# Reading an antibody interface on a YopX domain

The binder covers a patch of loops and strands where aromatic side chains lie among acidic ones. This surface belongs to a YopX protein domain-containing protein from Flavobacteriales, and the binder is an antibody Fv.

Target: MTQWKFDSIIEEDKEHKIKGLNIWSHYWHCTDRKIEVRDPFEGQVYYFNEYEIDDGPEKVSFVAGEYANGKLGLYIKDELSGEKL

Starting binder: VH: EVQLQESGPSLVKPSQTLSLTCSVTGDSITSGDWSWIRKFPGNKLEYMGYINYSGSTYYHPSLKSRISITRDTSKNQYYLQLNSVTTEDTATYYCARPPLEYWGQGTSVTVSS VL: DIVLTQSPATLSVTPGDSVSLSCRASQSLNIQRHWYQQKSHESPRLLIKYMKFLVSGIPSRFSGSGSGTDFTLSINSVETEDFGMYFCQQSYKVPLTFGGGTKLEIK

All structures and outcomes here are computed, and none has been checked by experiment. Numbering runs sequentially along each chain, with no antibody scheme. Binder residues are marked heavy or light, and unmarked residues are the target's. Each candidate is built on, and compared with, the best design so far, called the incumbent.

## The heavy-chain loops

What does heavy Y53->V do in CDR-H2?

Result: It is predicted to be neutral and is not kept. The tyrosine rests against L21, H26, I53 and D54 and hydrogen-bonds to D54, whereas valine reaches only D55. The contacts do not explain why this loss costs so little.

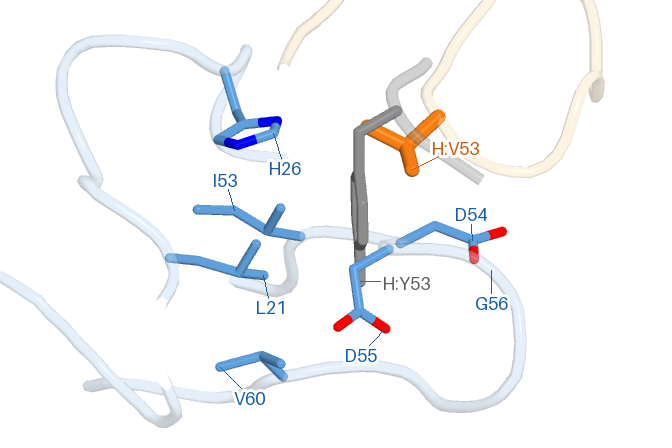
Heavy Y53->V near L21, H26, I53, D54 and D55, with the old side chain gray, the new one orange and target residues blue. The close-ups each come from a single predicted structure, whose polar contacts are dashed; the text goes by what most predictions agree on, which may be fewer bonds.

How does heavy G32->R fare in CDR-H1?

Result: The prediction is deleterious. Glycine only grazes S25 and H26. Arginine hydrogen-bonds to S25, but heavy R97 loses its own bond there, so the newcomer may simply displace an existing partner.

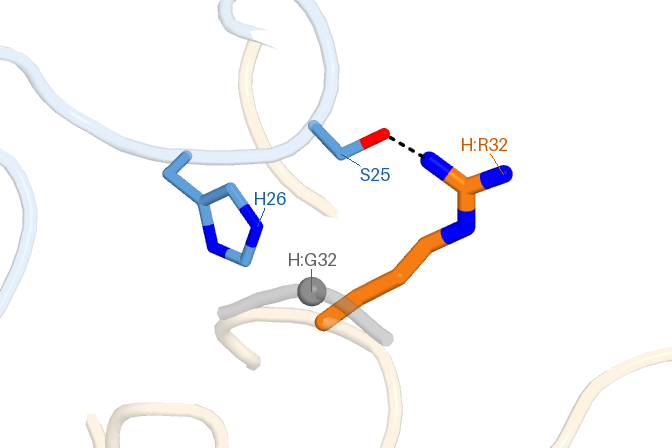
Heavy G32->R beside S25 and H26.

## The light-chain loops and CDR-H2

What follows from light N30->D in CDR-L1?

Result: This is predicted to be beneficial and becomes the incumbent. Aspartate keeps asparagine's hydrogen bond to Y51 and adds one to N49. Light M51 also meets L72, while light Q32 and light S56 lose bonds. Several shifts accompany the gain, so its source is uncertain.

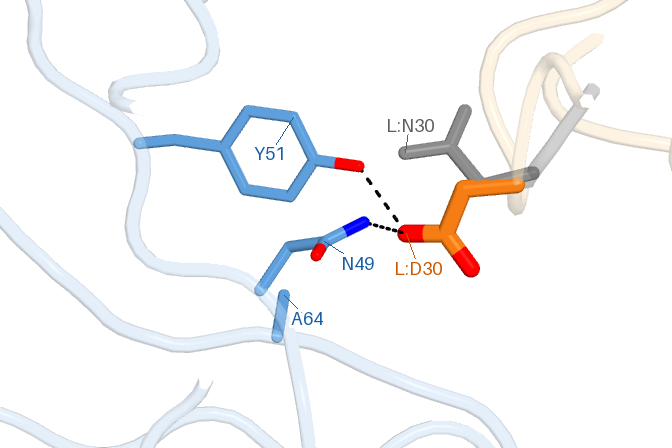
Light N30->D with N49, Y51 and A64.

Does the ring size matter in CDR-H2, with heavy Y50->W?

Result: The change is predicted to be neutral and is set aside. Tryptophan still lies against Y27 but gives up tyrosine's hydrogen bond to H29, suggesting that this bond is dispensable.

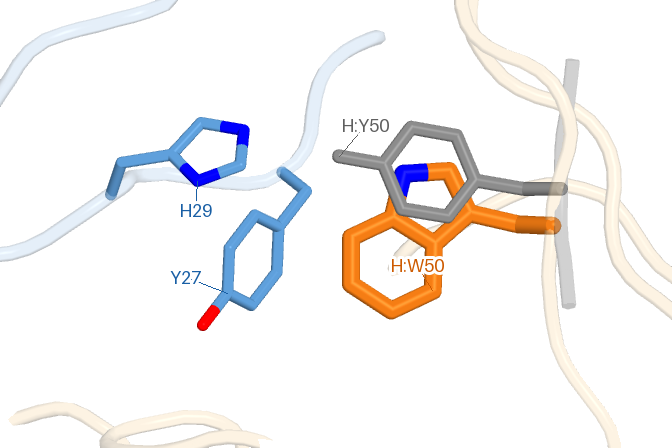
Heavy Y50->W beside Y27 and H29.

What about light K93->H in CDR-L3?

Result: Neutral is again the prediction, and lysine stays. Its salt bridge with D32 becomes a hydrogen bond from histidine, which apparently serves about as well.

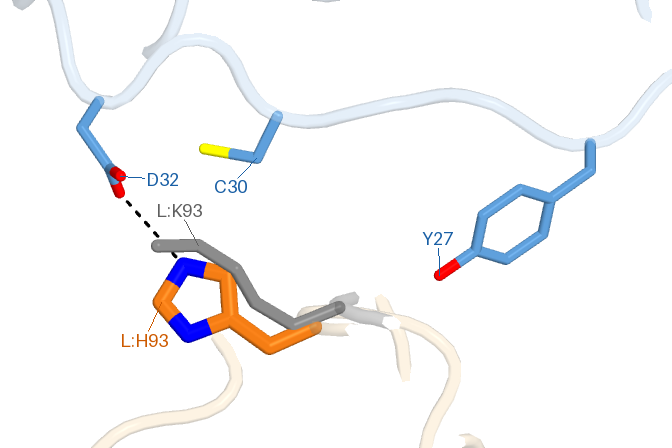
Light K93->H near Y27, C30 and D32.

What happens with light L54->I in CDR-L2?

Result: The incumbent stands, as the swap is predicted to be neutral. Both isomers only brush E12, which probably leaves their shapes little to influence.

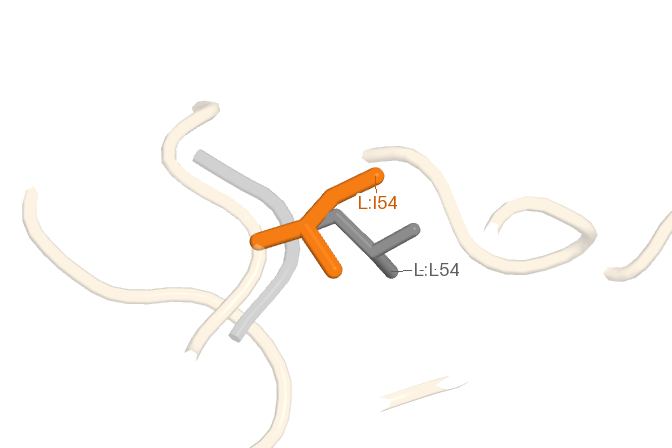
Light L54->I, with no target residue close enough to be drawn.

How does heavy Y50->W + light S91->G fare, spanning CDR-H2 and CDR-L3?

Result: The pair is predicted to be neutral and is not adopted. Tryptophan contacts Y27 and H29 without the hydrogen bond to H29. Glycine gives up serine's contact with Y27 and only skims W28, while light Q32 regains its bond to the W28 backbone.

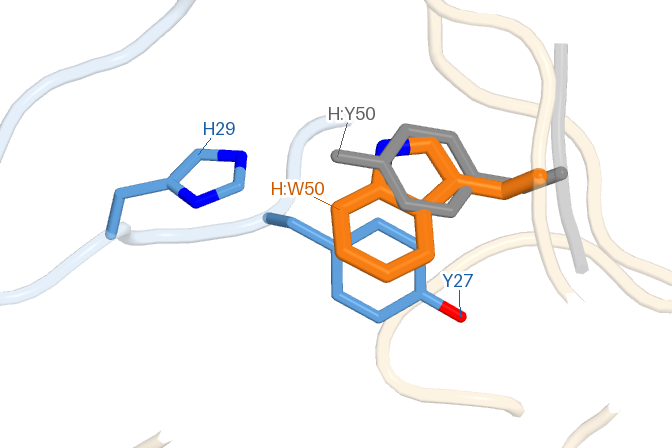
Heavy Y50->W, one change of the pair, with Y27 and H29.

What does light I31->T do in CDR-L1?

Result: It is predicted to be deleterious. Isoleucine lies against W28 and L72, but threonine keeps only L72, and light M51 loses touch with E66 and L72. A smaller, more polar side chain seems to fill this hydrophobic patch less well.

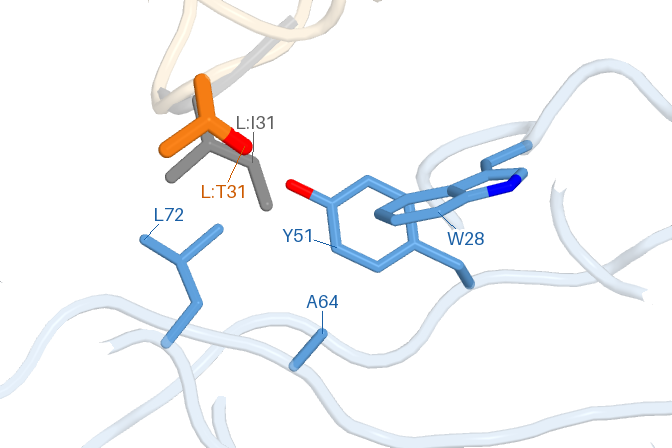
Light I31->T among W28, Y51, A64 and L72.

And heavy N52->L in CDR-H2?

Result: A neutral effect is predicted, so asparagine remains. Its hydrogen bond to D55 gives way to leucine's contact with D54, apparently an even trade.

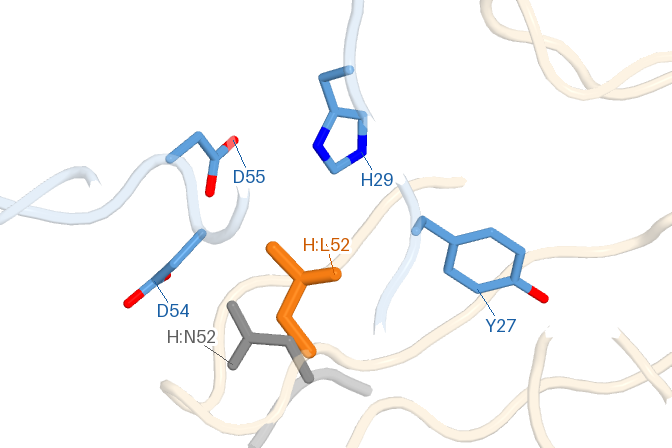
Heavy N52->L near Y27, H29, D54 and D55.

## Along the target's S25 to D32 loop

What comes of heavy D33->Y + light I31->L, in the first loop of each chain?

Result: Together they are predicted to be deleterious. The aspartate hydrogen-bonds to H26 and the Y27 backbone, and pairs its own backbone with that of S25. Tyrosine replaces this network with a bond to H29, and heavy S35 and heavy Y47 let go of Y27. Leucine exchanges W28 for A64 while keeping L72. This candidate cannot apportion the loss between the changes.

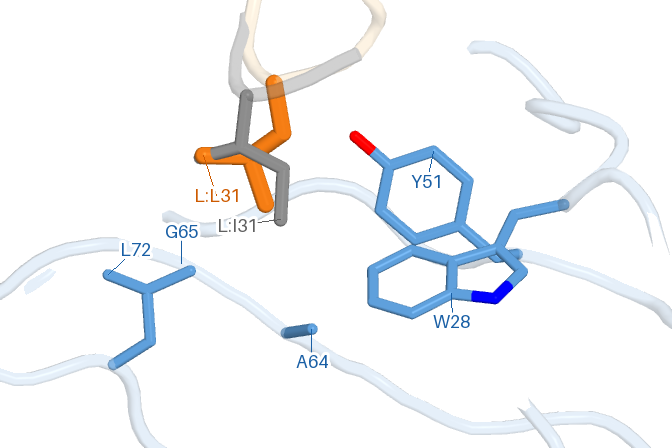
Light I31->L, one change of the pair, with W28, Y51, A64 and L72.

How does light Y92->R fare in CDR-L3?

Result: Predicted to be beneficial, it becomes the incumbent. Arginine preserves tyrosine's contact with C30 and adds a salt bridge to D32. A long, positive side chain plausibly suits a place that offers both packing and an acid. Light Q32 also recovers its bond to the W28 backbone.

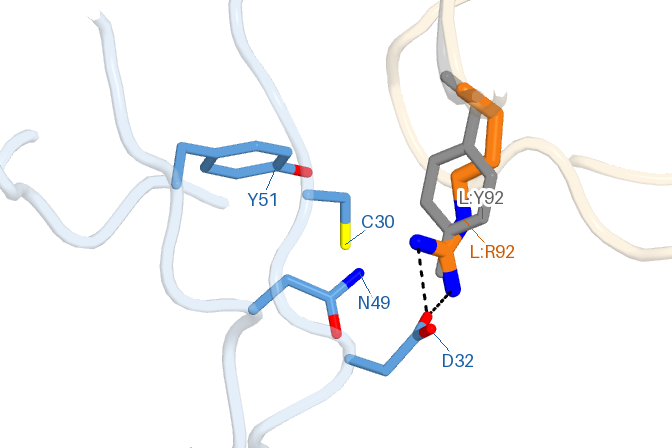
Light Y92->R with C30, D32, N49 and Y51.

What does heavy D33->Y do on its own?

Result: The prediction is deleterious. Tyrosine reaches H29 but abandons the bonds to S25, H26 and Y27, and heavy Y53 shifts from L21 and H26 toward D55 and G56. The ring probably cannot fit where the short aspartate sits.

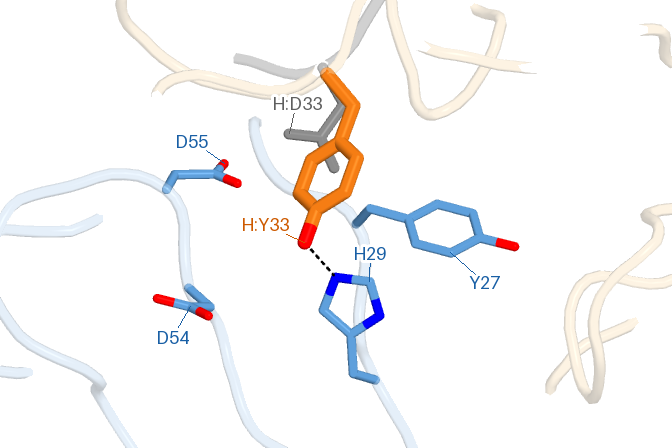
Heavy D33->Y near Y27, H29, D54 and D55, with the old binder laid onto the new pose.

What about heavy Y50->W + heavy S54->K, both in CDR-H2?

Result: The combination is predicted to be beneficial, and both changes enter the incumbent. Tryptophan maintains the contact with Y27, while lysine turns serine's hydrogen bond with D54 into a salt bridge with added packing. Since tryptophan alone was neutral earlier, lysine is the likelier contributor, though it is never tested separately.

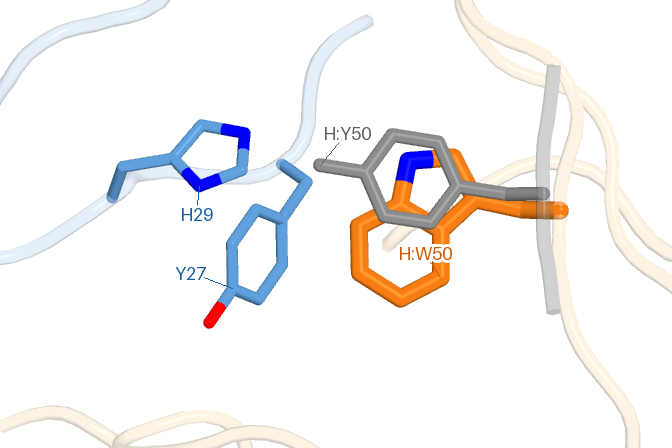
Heavy Y50->W, one change of the pair, beside Y27 and H29.

## CDR-H1 and the light-chain loops

How does heavy D33->Y fare on this incumbent?

Result: It is predicted to be strongly deleterious. The network with S25, H26 and Y27 disappears, leaving tyrosine in faint contact with D54. Heavy Y53 loses L21 and H26, and heavy K54 no longer lies against D54, so the disturbance appears to spread into CDR-H2.

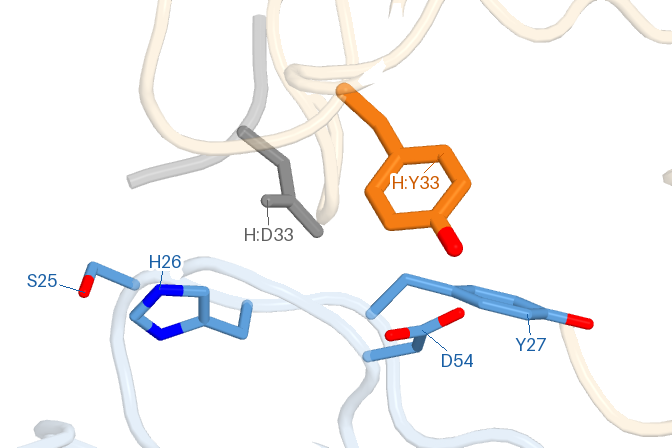
Heavy D33->Y with S25, H26, Y27 and D54.

What happens with heavy D33->Y + light V94->R, the latter in CDR-L3?

Result: This too is predicted to be strongly deleterious. Tyrosine bonds to the D54 backbone and touches D55 in place of aspartate's network, and heavy R97 loses S25. Valine grazes Y27 and arginine only grazes H29. The tyrosine alone fares similarly, so it probably accounts for the loss.

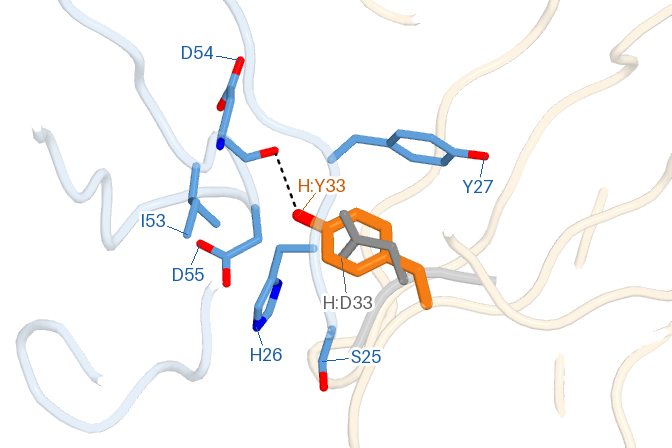
Heavy D33->Y, one change of the pair, near S25, H26, Y27, D54 and D55.

What does heavy G32->P do in CDR-H1?

Result: It is predicted to be neutral, and glycine stays. Proline turns a glancing contact with S25 into a closer one. Unlike arginine, it leaves the bond from heavy R97 intact, which may explain why it is tolerated.

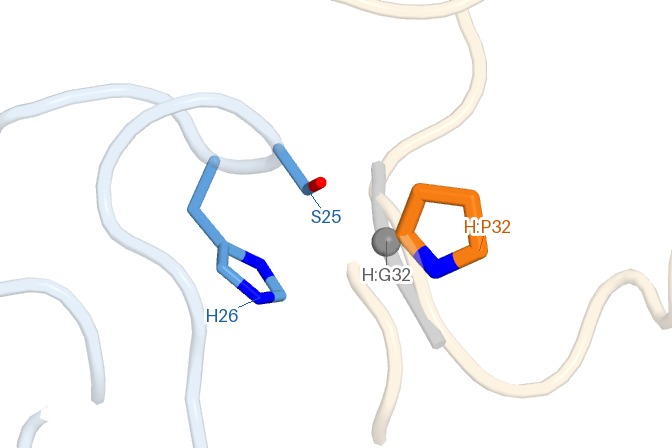
Heavy G32->P beside S25 and H26.

And heavy D33->V, next door?

Result: A strongly deleterious effect is predicted. Valine makes none of aspartate's bonds and only skims D55, while heavy Y53 loses L21, H26 and D54. Since a small hydrophobic residue also fares poorly, bulk alone is unlikely to be the problem, and aspartate's polar bonds seem to matter.

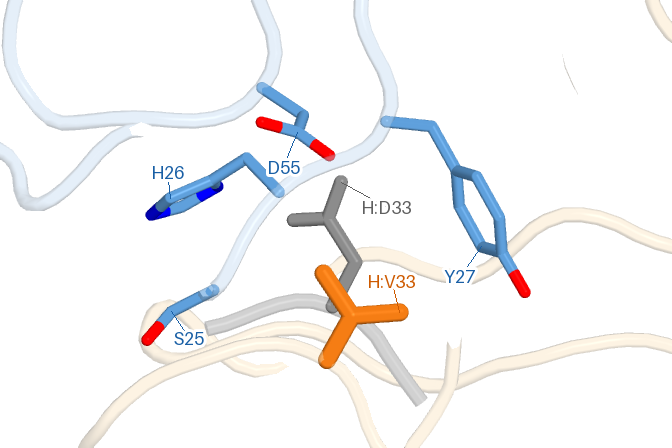
Heavy D33->V with S25, H26, Y27 and D55.

What follows from light D30->Q in CDR-L1?

Result: The change is predicted to be neutral, and aspartate stays. Glutamine drops the hydrogen bonds to N49 and Y51 and only brushes K34 and N49. Those bonds therefore seem insufficient to explain aspartate's earlier advantage over asparagine.

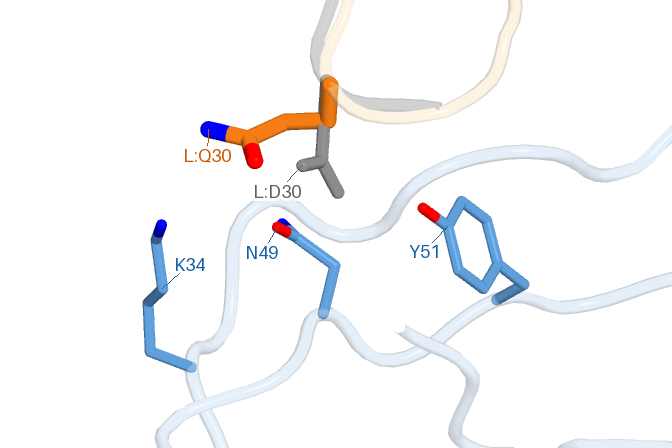
Light D30->Q near K34, N49 and Y51.

## The whole interface

The best design carries heavy Y50->W + heavy S54->K + light N30->D + light Y92->R. Its interface is modelled with confidence and predicted to be far better than the starting one.

Final binder: VH: EVQLQESGPSLVKPSQTLSLTCSVTGDSITSGDWSWIRKFPGNKLEYMGWINYKGSTYYHPSLKSRISITRDTSKNQYYLQLNSVTTEDTATYYCARPPLEYWGQGTSVTVSS VL: DIVLTQSPATLSVTPGDSVSLSCRASQSLDIQRHWYQQKSHESPRLLIKYMKFLVSGIPSRFSGSGSGTDFTLSINSVETEDFGMYFCQQSRKVPLTFGGGTKLEIK

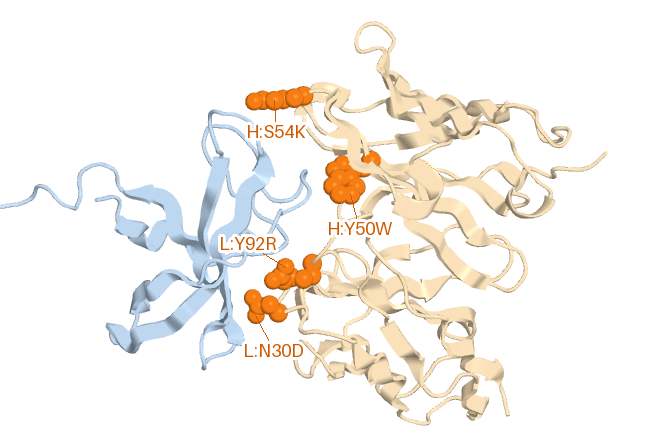
The final complex, with the target pale blue, the binder pale orange and the side chains that differ from the start as orange spheres.

## What this target wants

Above all, the predictions favor keeping heavy D33, a short, polar side chain anchored to the S25 to Y27 stretch. Around it, they favor leaving heavy R97 bonded to S25 and keeping an aromatic ring at heavy position 50 against Y27.

They also favor long, positive side chains facing the target's acids: light R92 at D32 and, less certainly, heavy K54 at D54. Light position 31 appears to need a hydrophobic residue such as isoleucine. At light position 30, aspartate is preferred to asparagine, with glutamine about as good.

Light Y50 and light F53 cover W24 and its neighbors, while light K49 and light K52 form salt bridges with E12 and E66. These are never varied, so their importance is inferred from the model alone.

The predictions argue against tyrosine or valine at heavy position 33, arginine at heavy position 32 and threonine at light position 31.